User: The target is a bacterial mannose-6-phosphate isomerase: MNALPESSQNVSATTIRPWGSFTVLEEGKGYKIKRIEVKPGHRLSLQMHHHRSEHWIVVSGTAKVICGDQEIMLSSNQSTYVPQCTAHRLANPGVIPLIIIEVQNGEYLGEDDIVRFHDDYARVENK
The starting minibinder is: MSELERDAAEFKRLVREARERGPEGIASRIATAAQRLVRRGAERGDPEEAIELIEEAIEYLRRQQ

Structure prediction before any mutation:
């Protein structure tokens, strides 16, 4: 009997980014659950996804969110929904880490489904 | 069973349901269940407790595979 080689690298792997990190906690057909941590004073790129929507739940810290034409502030126990094909950005204006849970839903959830409009860390000019 | 334990069990149940039948109509319910766990943790002075419970539920389900 061979054990299925579901190595830990396919689950709970944390990806480091200049703004912080994210960890894919669960990935299934049509959904994905991530933990995202954003360092104080940092923000993700202004971005959009063609094939997925996202629910964001603030666990701790403070989030400044752009979603479409709206800009809102969320604290612990507050949440927002990012529709498919909607420009959005998650930022941490505070002095402690921002931790959120993200629940994705869509027909395609690959990490390559991203259009970046502005990126503090020079990732917009993908060559 | 405490309200926290009950809410954690519901989160686990919803993720199991999504694994078994696909996520149609469930993703928003999973998000709501996660938010309820965050609320319970915040009421206890530790909203990050929700992260531990979410990760434990997912790990439990992974080991059932």
């Amino acid at each position: 009997m061979n054990a299925l080689p579901e190595s830990s690298q396919n689950v709970s792997a944390t990806t480091i980014r200049p703004w912080g990190s994210f960890t894919v906690l669960e990935e299934g057909k049509g959904y994905k659950i991530k933990r995202i941590e954003v360092k104080p004073g940092h923000r993700l790129s202004l971005q959009m996804h063609h094939h997925r929507s996202e629910h964001w739940i603030v666990v701790s810290g403070t989030a400044k969110v752009i979603c479409g034409d709206q800009e809102i502030m969320l604290s612990s126990n507050q949440s927002t929904y990012v529709p498919q094909c909607t420009a959005h950005r998650l930022a941490n204006p505070g002095v402690i880490p921002l931790i959120i849970i993200e629940v994705q839903n869509g027909e395609y959830l690959g990490e390559d489904d991203i259009v970046r409009f502005h990126d503090d860390y020079a990732r917009v000019e993908n060559k | 069973m405490s309200e926290l334990e009950r809410d954690a069990a519901e989160f686990k149940r919803l993720v199991r349901e999504a694994r078994e039948r696909g996520p149609e109509g469930i993703a928003s319910r999973i998000a709501t269940a996660a938010q309820r766990l965050v609320r319970r943790g915040a009421e206890r002075g530790d909203p990050e407790e929700a992260i531990e419970l979410i990760e434990e539920a997912i790990e439990y389900l992974r080991r059932q595979q």
Where does it sit?

Expert: Its three helices lie across a sheet that includes target L25, I57, V59, I101 and V103, bordered by polar E26, R35, S60, N77 and S79. Every structure and outcome here is computed, not measured.

User: Binder V15 touches target E26, and binder A27 touches target N105. Do V to K at position 15 and A to S at 27 strengthen binding?

Expert: No, predicted binding weakens sharply, and no reliable pose emerges. Both sites may prefer nonpolar side chains. The starting design remains the baseline.

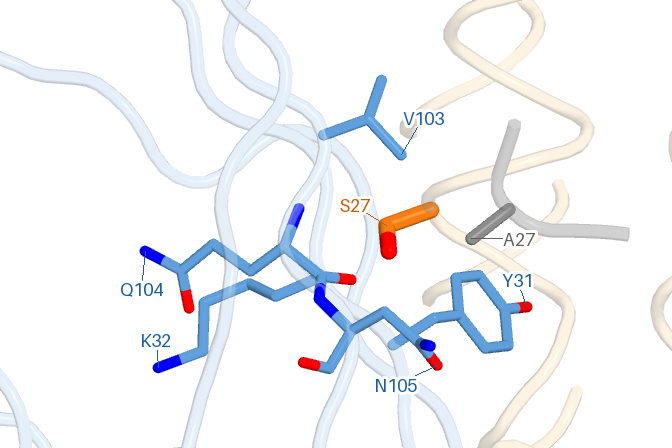
A to S at 27, overlaid on the earlier pose near target V103 and N105, with the old side chain gray, the new orange and target residues blue. Here and below, any dashes link polar atoms that lie close in one sampled model; a bond that most other predictions lack is treated as absent in the text.

User: Evaluate S to A at position 28, V to I at 38 and E to R at 55. S28 grazes target H55, V38 touches target V59 and N77, and E55 touches target L25 and pairs with target R35.

Expert: The variant probably underperforms the baseline. I38 meets target I57, V59 and I101, but binder E48 loses its hydrogen bond to target S60. R55 forfeits the salt bridge and may repel target R35.

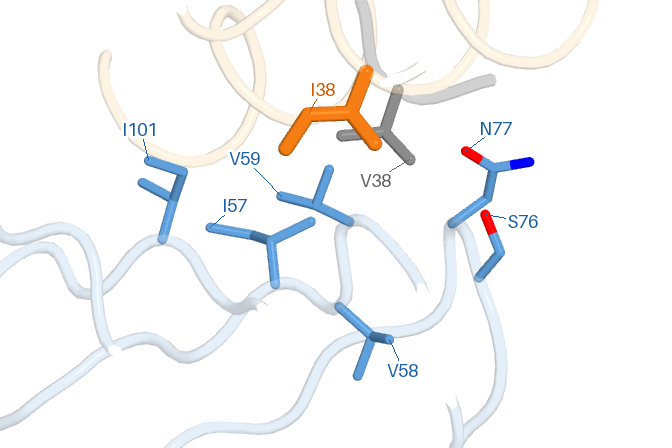
V to I at 38, with target I57, V59, N77 and I101.

User: I can only afford improvements. Do P to R at position 23 and P to F at 47 qualify? P23 rests against target K29, G30 and Y31; P47 skims target V59, S60 and S76.

Expert: They don't; predicted binding plunges, leaving no dependable pose. The rigid prolines may shape the binder's loop and the start of its third helix.

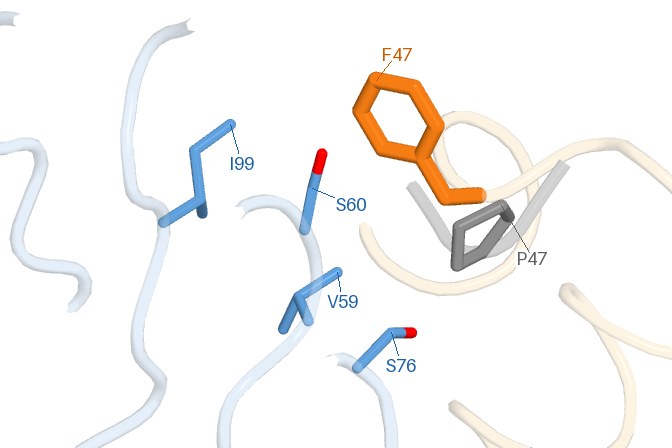
P to F at 47, with target V59, S60, S76 and I99.

User: Explain how K to R at position 12 and I to M at 54 affect binding. K12 has no stable contact; I54 touches target I101.

Expert: They boost predicted binding, and both enter the baseline. R12 stays off the target and M54 still meets target I101, while binder E55 loses its salt bridge. Flexible methionine may fit better, but the contacts don't explain the gain.

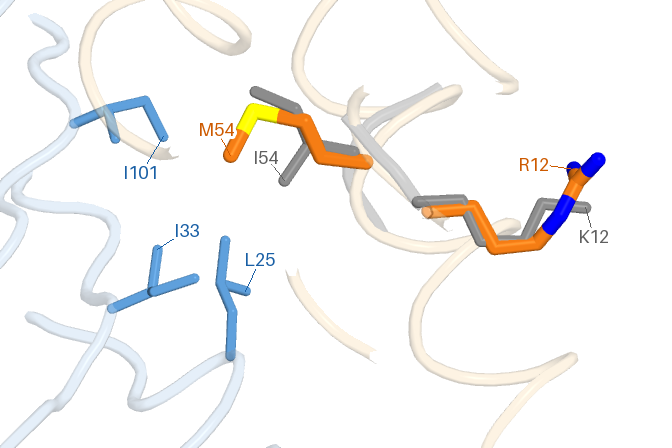
I to M at 54 and K to R at 12, with target L25, I33 and I101.

User: Quick question: do A to D at position 42 and R to V at 62 help? A42 grazes target S76, and R62 now lacks a lasting contact.

Expert: No, the variant is predicted to bind much worse. D42 hydrogen-bonds to target S76, but the binder loses contacts from V38 to target N77 and E48 to target I99. V62 stays unengaged. The new charge may shift the docking, or valine may weaken the helix.

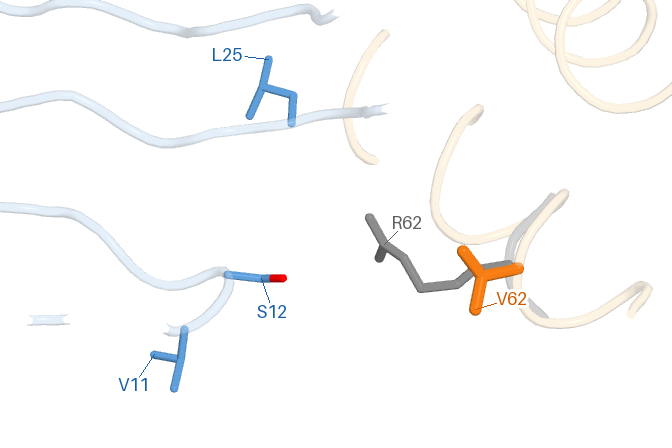
R to V at 62, with target V11, S12 and L25.

User: Do E to D at position 55 and I to L at 58 tighten binding? Both old residues touch target L25, and I58 also meets target E26.

Expert: No; predicted binding roughly matches the baseline, which stays. The shorter D55 only brushes target L25 and R35, while L58 keeps both contacts, suggesting that either hydrophobic isomer fits.

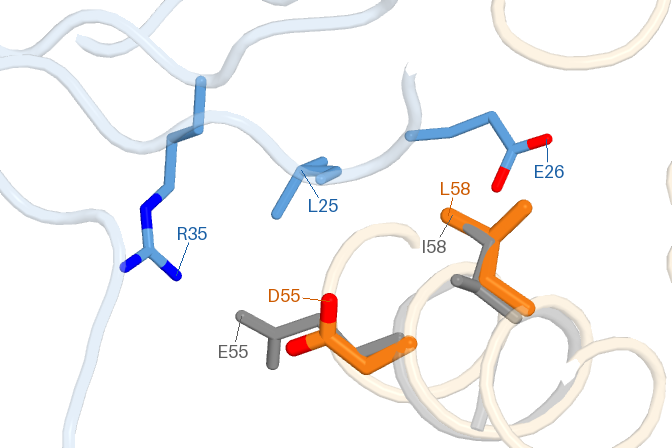
I to L at 58 and E to D at 55, with target L25, E26 and R35.

User: Assess R to H at both positions 19 and 62. R19 forms a salt bridge with target E26; R62 has no steady partner.

Expert: The variant probably falls far below the baseline. H19 hardly reaches target E26 and Y31, though H62 hydrogen-bonds to that glutamate. Shorter, mostly neutral histidine seems a poor substitute in the charge pair.

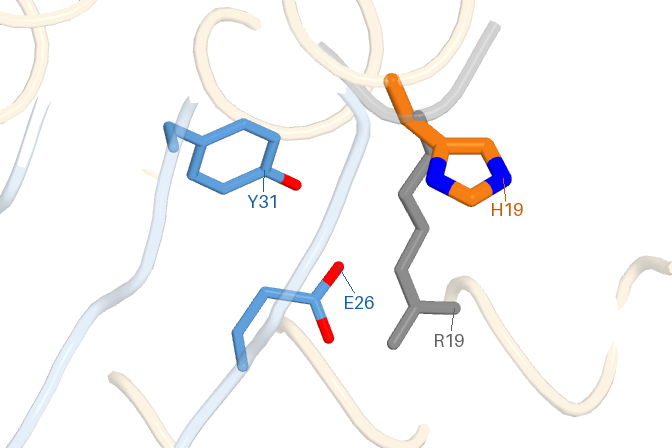
R to H at 19, with target E26 and Y31.

User: Do F to K at position 11 and V to S at 38 qualify as an improvement? F11 touches target I33, and V38 sits against target I57, V59 and N77.

Expert: They don't; predicted binding drops steeply, with no trustworthy pose. Both changes put polar groups against hydrophobic surface, where shedding water is probably costly.

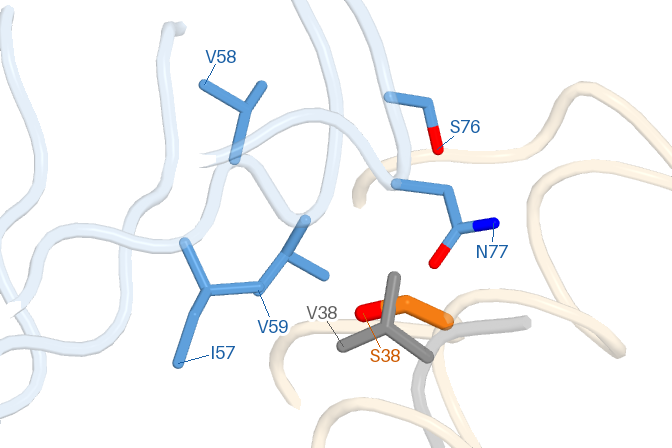
V to S at 38, overlaid on the earlier pose near target I57, V59 and N77.

User: What do P to H at position 23 and I to N at 58 do? P23 lies against target K29, G30 and Y31, and I58 against target L25 and E26.

Expert: They erode predicted binding. H23 lets go of the target loop. N58 still touches target E26 and hydrogen-bonds to the backbone of target L25, apparently too little to offset the lost nonpolar packing.

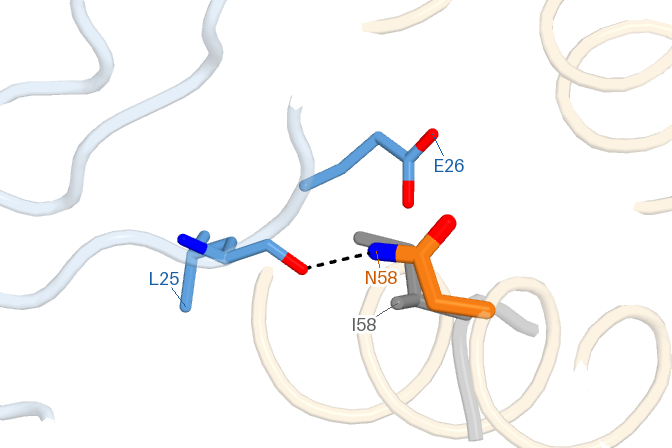
I to N at 58, with target L25 and E26.

User: Is binding better with A to L at position 18, A to S at 42 and I to V at 51? A18 touches target Y31, A42 skims target S76, and I51 meets target R35, V59 and I101.

Expert: No, predicted binding stays about the same, so the baseline holds. L18 keeps target Y31, S42 hydrogen-bonds to target S76, and the smaller V51 retains only target V59. Gains and losses may cancel.

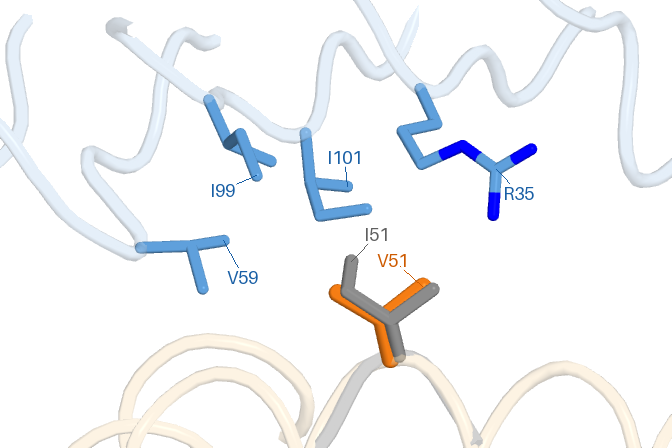
I to V at 51, with target R35, V59, I99 and I101.

User: Do R to V at position 19, A to L at 27 and P to M at 47 strengthen binding? The old residues contact target E26, N105 and V59, respectively.

Expert: No, predicted binding weakens greatly, and the pose is uncertain. Valine cannot form a salt bridge, leucine may crowd target N105, and methionine lacks proline's rigidity; any could be responsible.

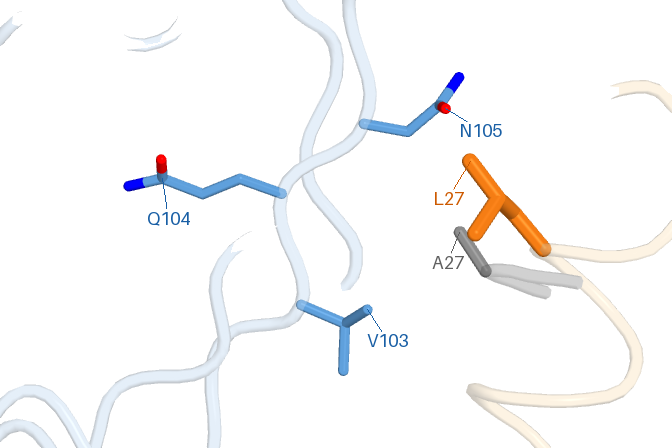
A to L at 27, overlaid on the earlier pose near target V103, Q104 and N105.

User: Evaluate I to T at position 30 and E to R at 48. I30 touches target V103; E48 hydrogen-bonds to target S60 and touches target I99.

Expert: The variant probably underperforms the baseline by a wide margin. T30 leaves target V103 and just grazes target I33. R48 lies against target V59, S60 and I99 without the hydrogen bond. Both losses plausibly matter.

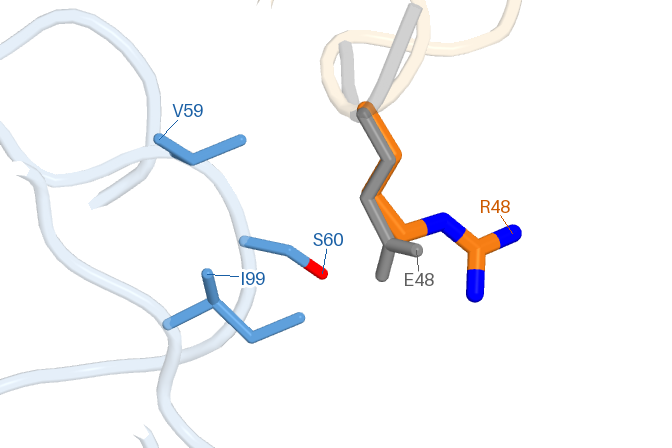
E to R at 48, with target V59, S60 and I99.

User: Are P to I at position 23, V to L at 38 and A to N at 42 worth my budget? P23 meets target K29, G30 and Y31, V38 meets target I57, V59 and N77, and A42 skims target S76.

Expert: They aren't; predicted binding goes far down. I23 disengages, L38 trades target N77 for I101, and N42 makes only glancing contacts. Binder P47, E48 and I51 each lose a contact, so the added bulk may displace the third helix.

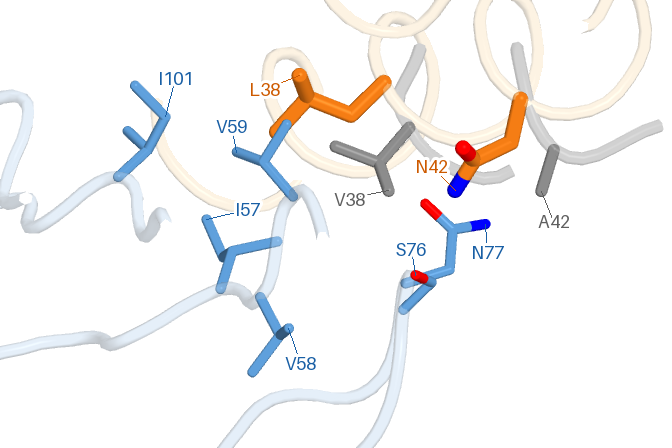
V to L at 38 and A to N at 42, with target I57, V59, S76 and N77.

User: Explain the effect of R to K at position 19, Q to R at 35 and E to D at 48. R19 pairs with target E26. Q35 touches target I57 and hydrogen-bonds to target S79 and the N77 backbone. E48 engages target S60 and I99.

Expert: They severely erode predicted binding. K19 keeps the salt bridge, and binder R35 keeps target I57 and S79 but loses the backbone bond. D48 loses its contacts, probably because aspartate is too short.

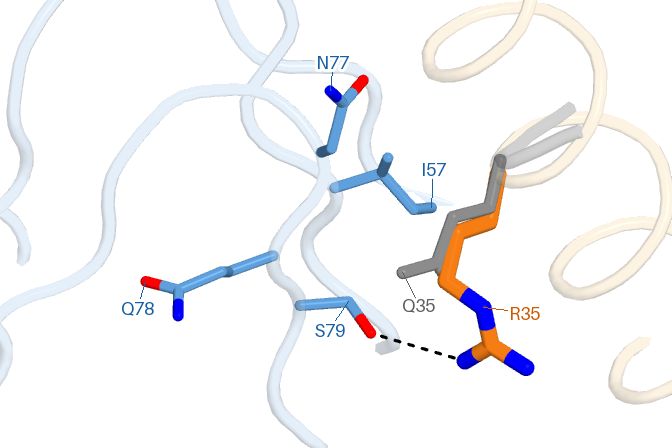
Q to R at 35, with target I57, N77 and S79.

User: Quick question: do E to L at position 17, A to V at 34 and Q to K at 35 help? E17 has no stable contact, A34 grazes target I57 and I101, and Q35 engages target I57, N77 and S79.

Expert: Yes, predicted binding goes up, and all three join the baseline. V34 now nestles against target I57 and I101, plausibly filling a hydrophobic gap. K35 loses target N77 but keeps I57 and the hydrogen bond to S79. L17 stays off the target. The credit can't be divided.

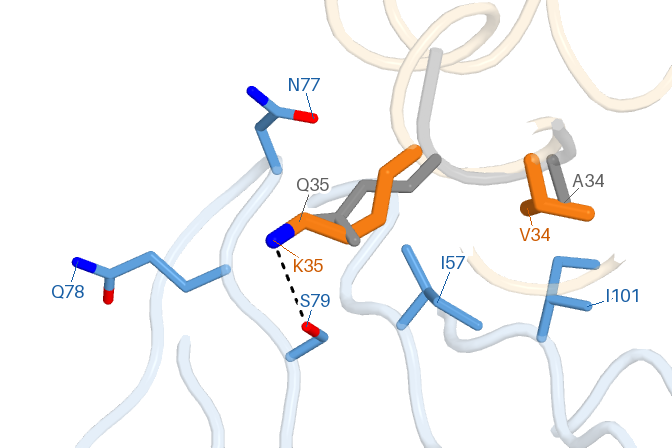
Q to K at 35 and A to V at 34, with target I57, N77, S79 and I101.

User: Do V to R at position 15, S to Y at 28 and K to L at 35 bring stronger binding? V15 touches target E26, S28 skims target H55, and K35 engages target I57 and S79.

Expert: No, predicted binding is far weaker, without a credible pose. Leucine cannot hydrogen-bond to target S79, and arginine and tyrosine may be too large for their sites.

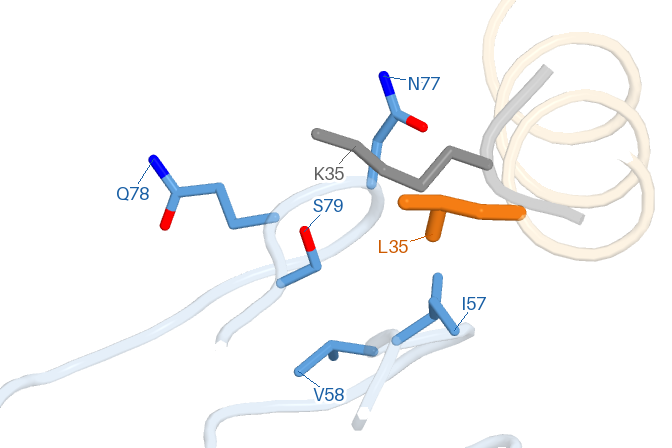
K to L at 35, overlaid on the earlier pose near target I57, N77 and S79.

User: Assess A to V at position 18, R to S at 19 and M to K at 54. The old residues contact target Y31, E26 and I101, respectively.

Expert: The variant probably trails the baseline badly, and its placement is unresolved. Serine gives up the salt bridge, and lysine may bury a charge against target I101.

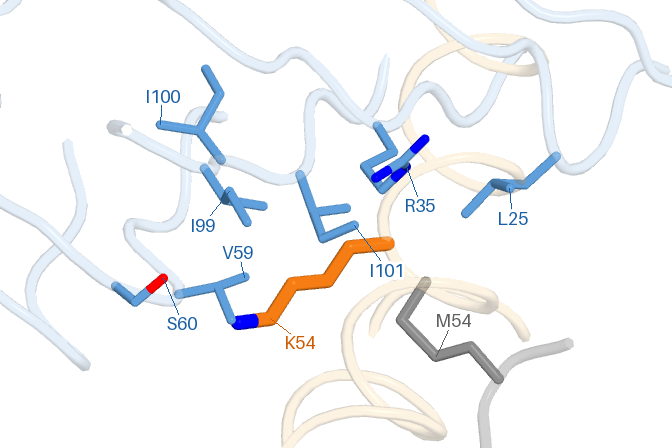
M to K at 54, overlaid on the earlier pose near target L25, R35, V59 and I101.

User: Which design comes out best?

Expert: The one carrying K to R at 12, E to L at 17, A to V at 34, Q to K at 35 and I to M at 54. It has a confidently modelled interface and is predicted to bind far better than the start: MSELERDAAEFRRLVRLARERGPEGIASRIATAVKRLVRRGAERGDPEEAIELMEEAIEYLRRQQ

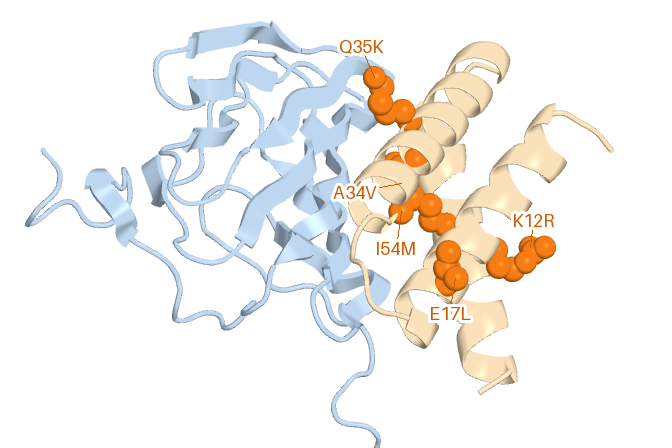
The final complex, target pale blue and binder pale orange, with side chains that differ from the start as orange spheres.

User: What does this target want from a binder?

Expert: The predictions favor moderately sized hydrophobic side chains over its sheet: binder I30 on target V103, binder V34, V38, I51 and M54 on the patch formed by target I57, V59 and I101, and isoleucine or leucine at 58 on target L25.

Around that core, they favor binder R19 paired with target E26, a hydrogen-bond donor such as K35 for target S79, and glutamate's reach at 48 for target S60. They also favor keeping binder F11, V15, A27 and the prolines at 23 and 47.

They disfavor polar groups in the core, extra bulk at 38, and new hydrogen bonds that come with lost packing. Because the changes come in groups, each single-position preference remains an inference.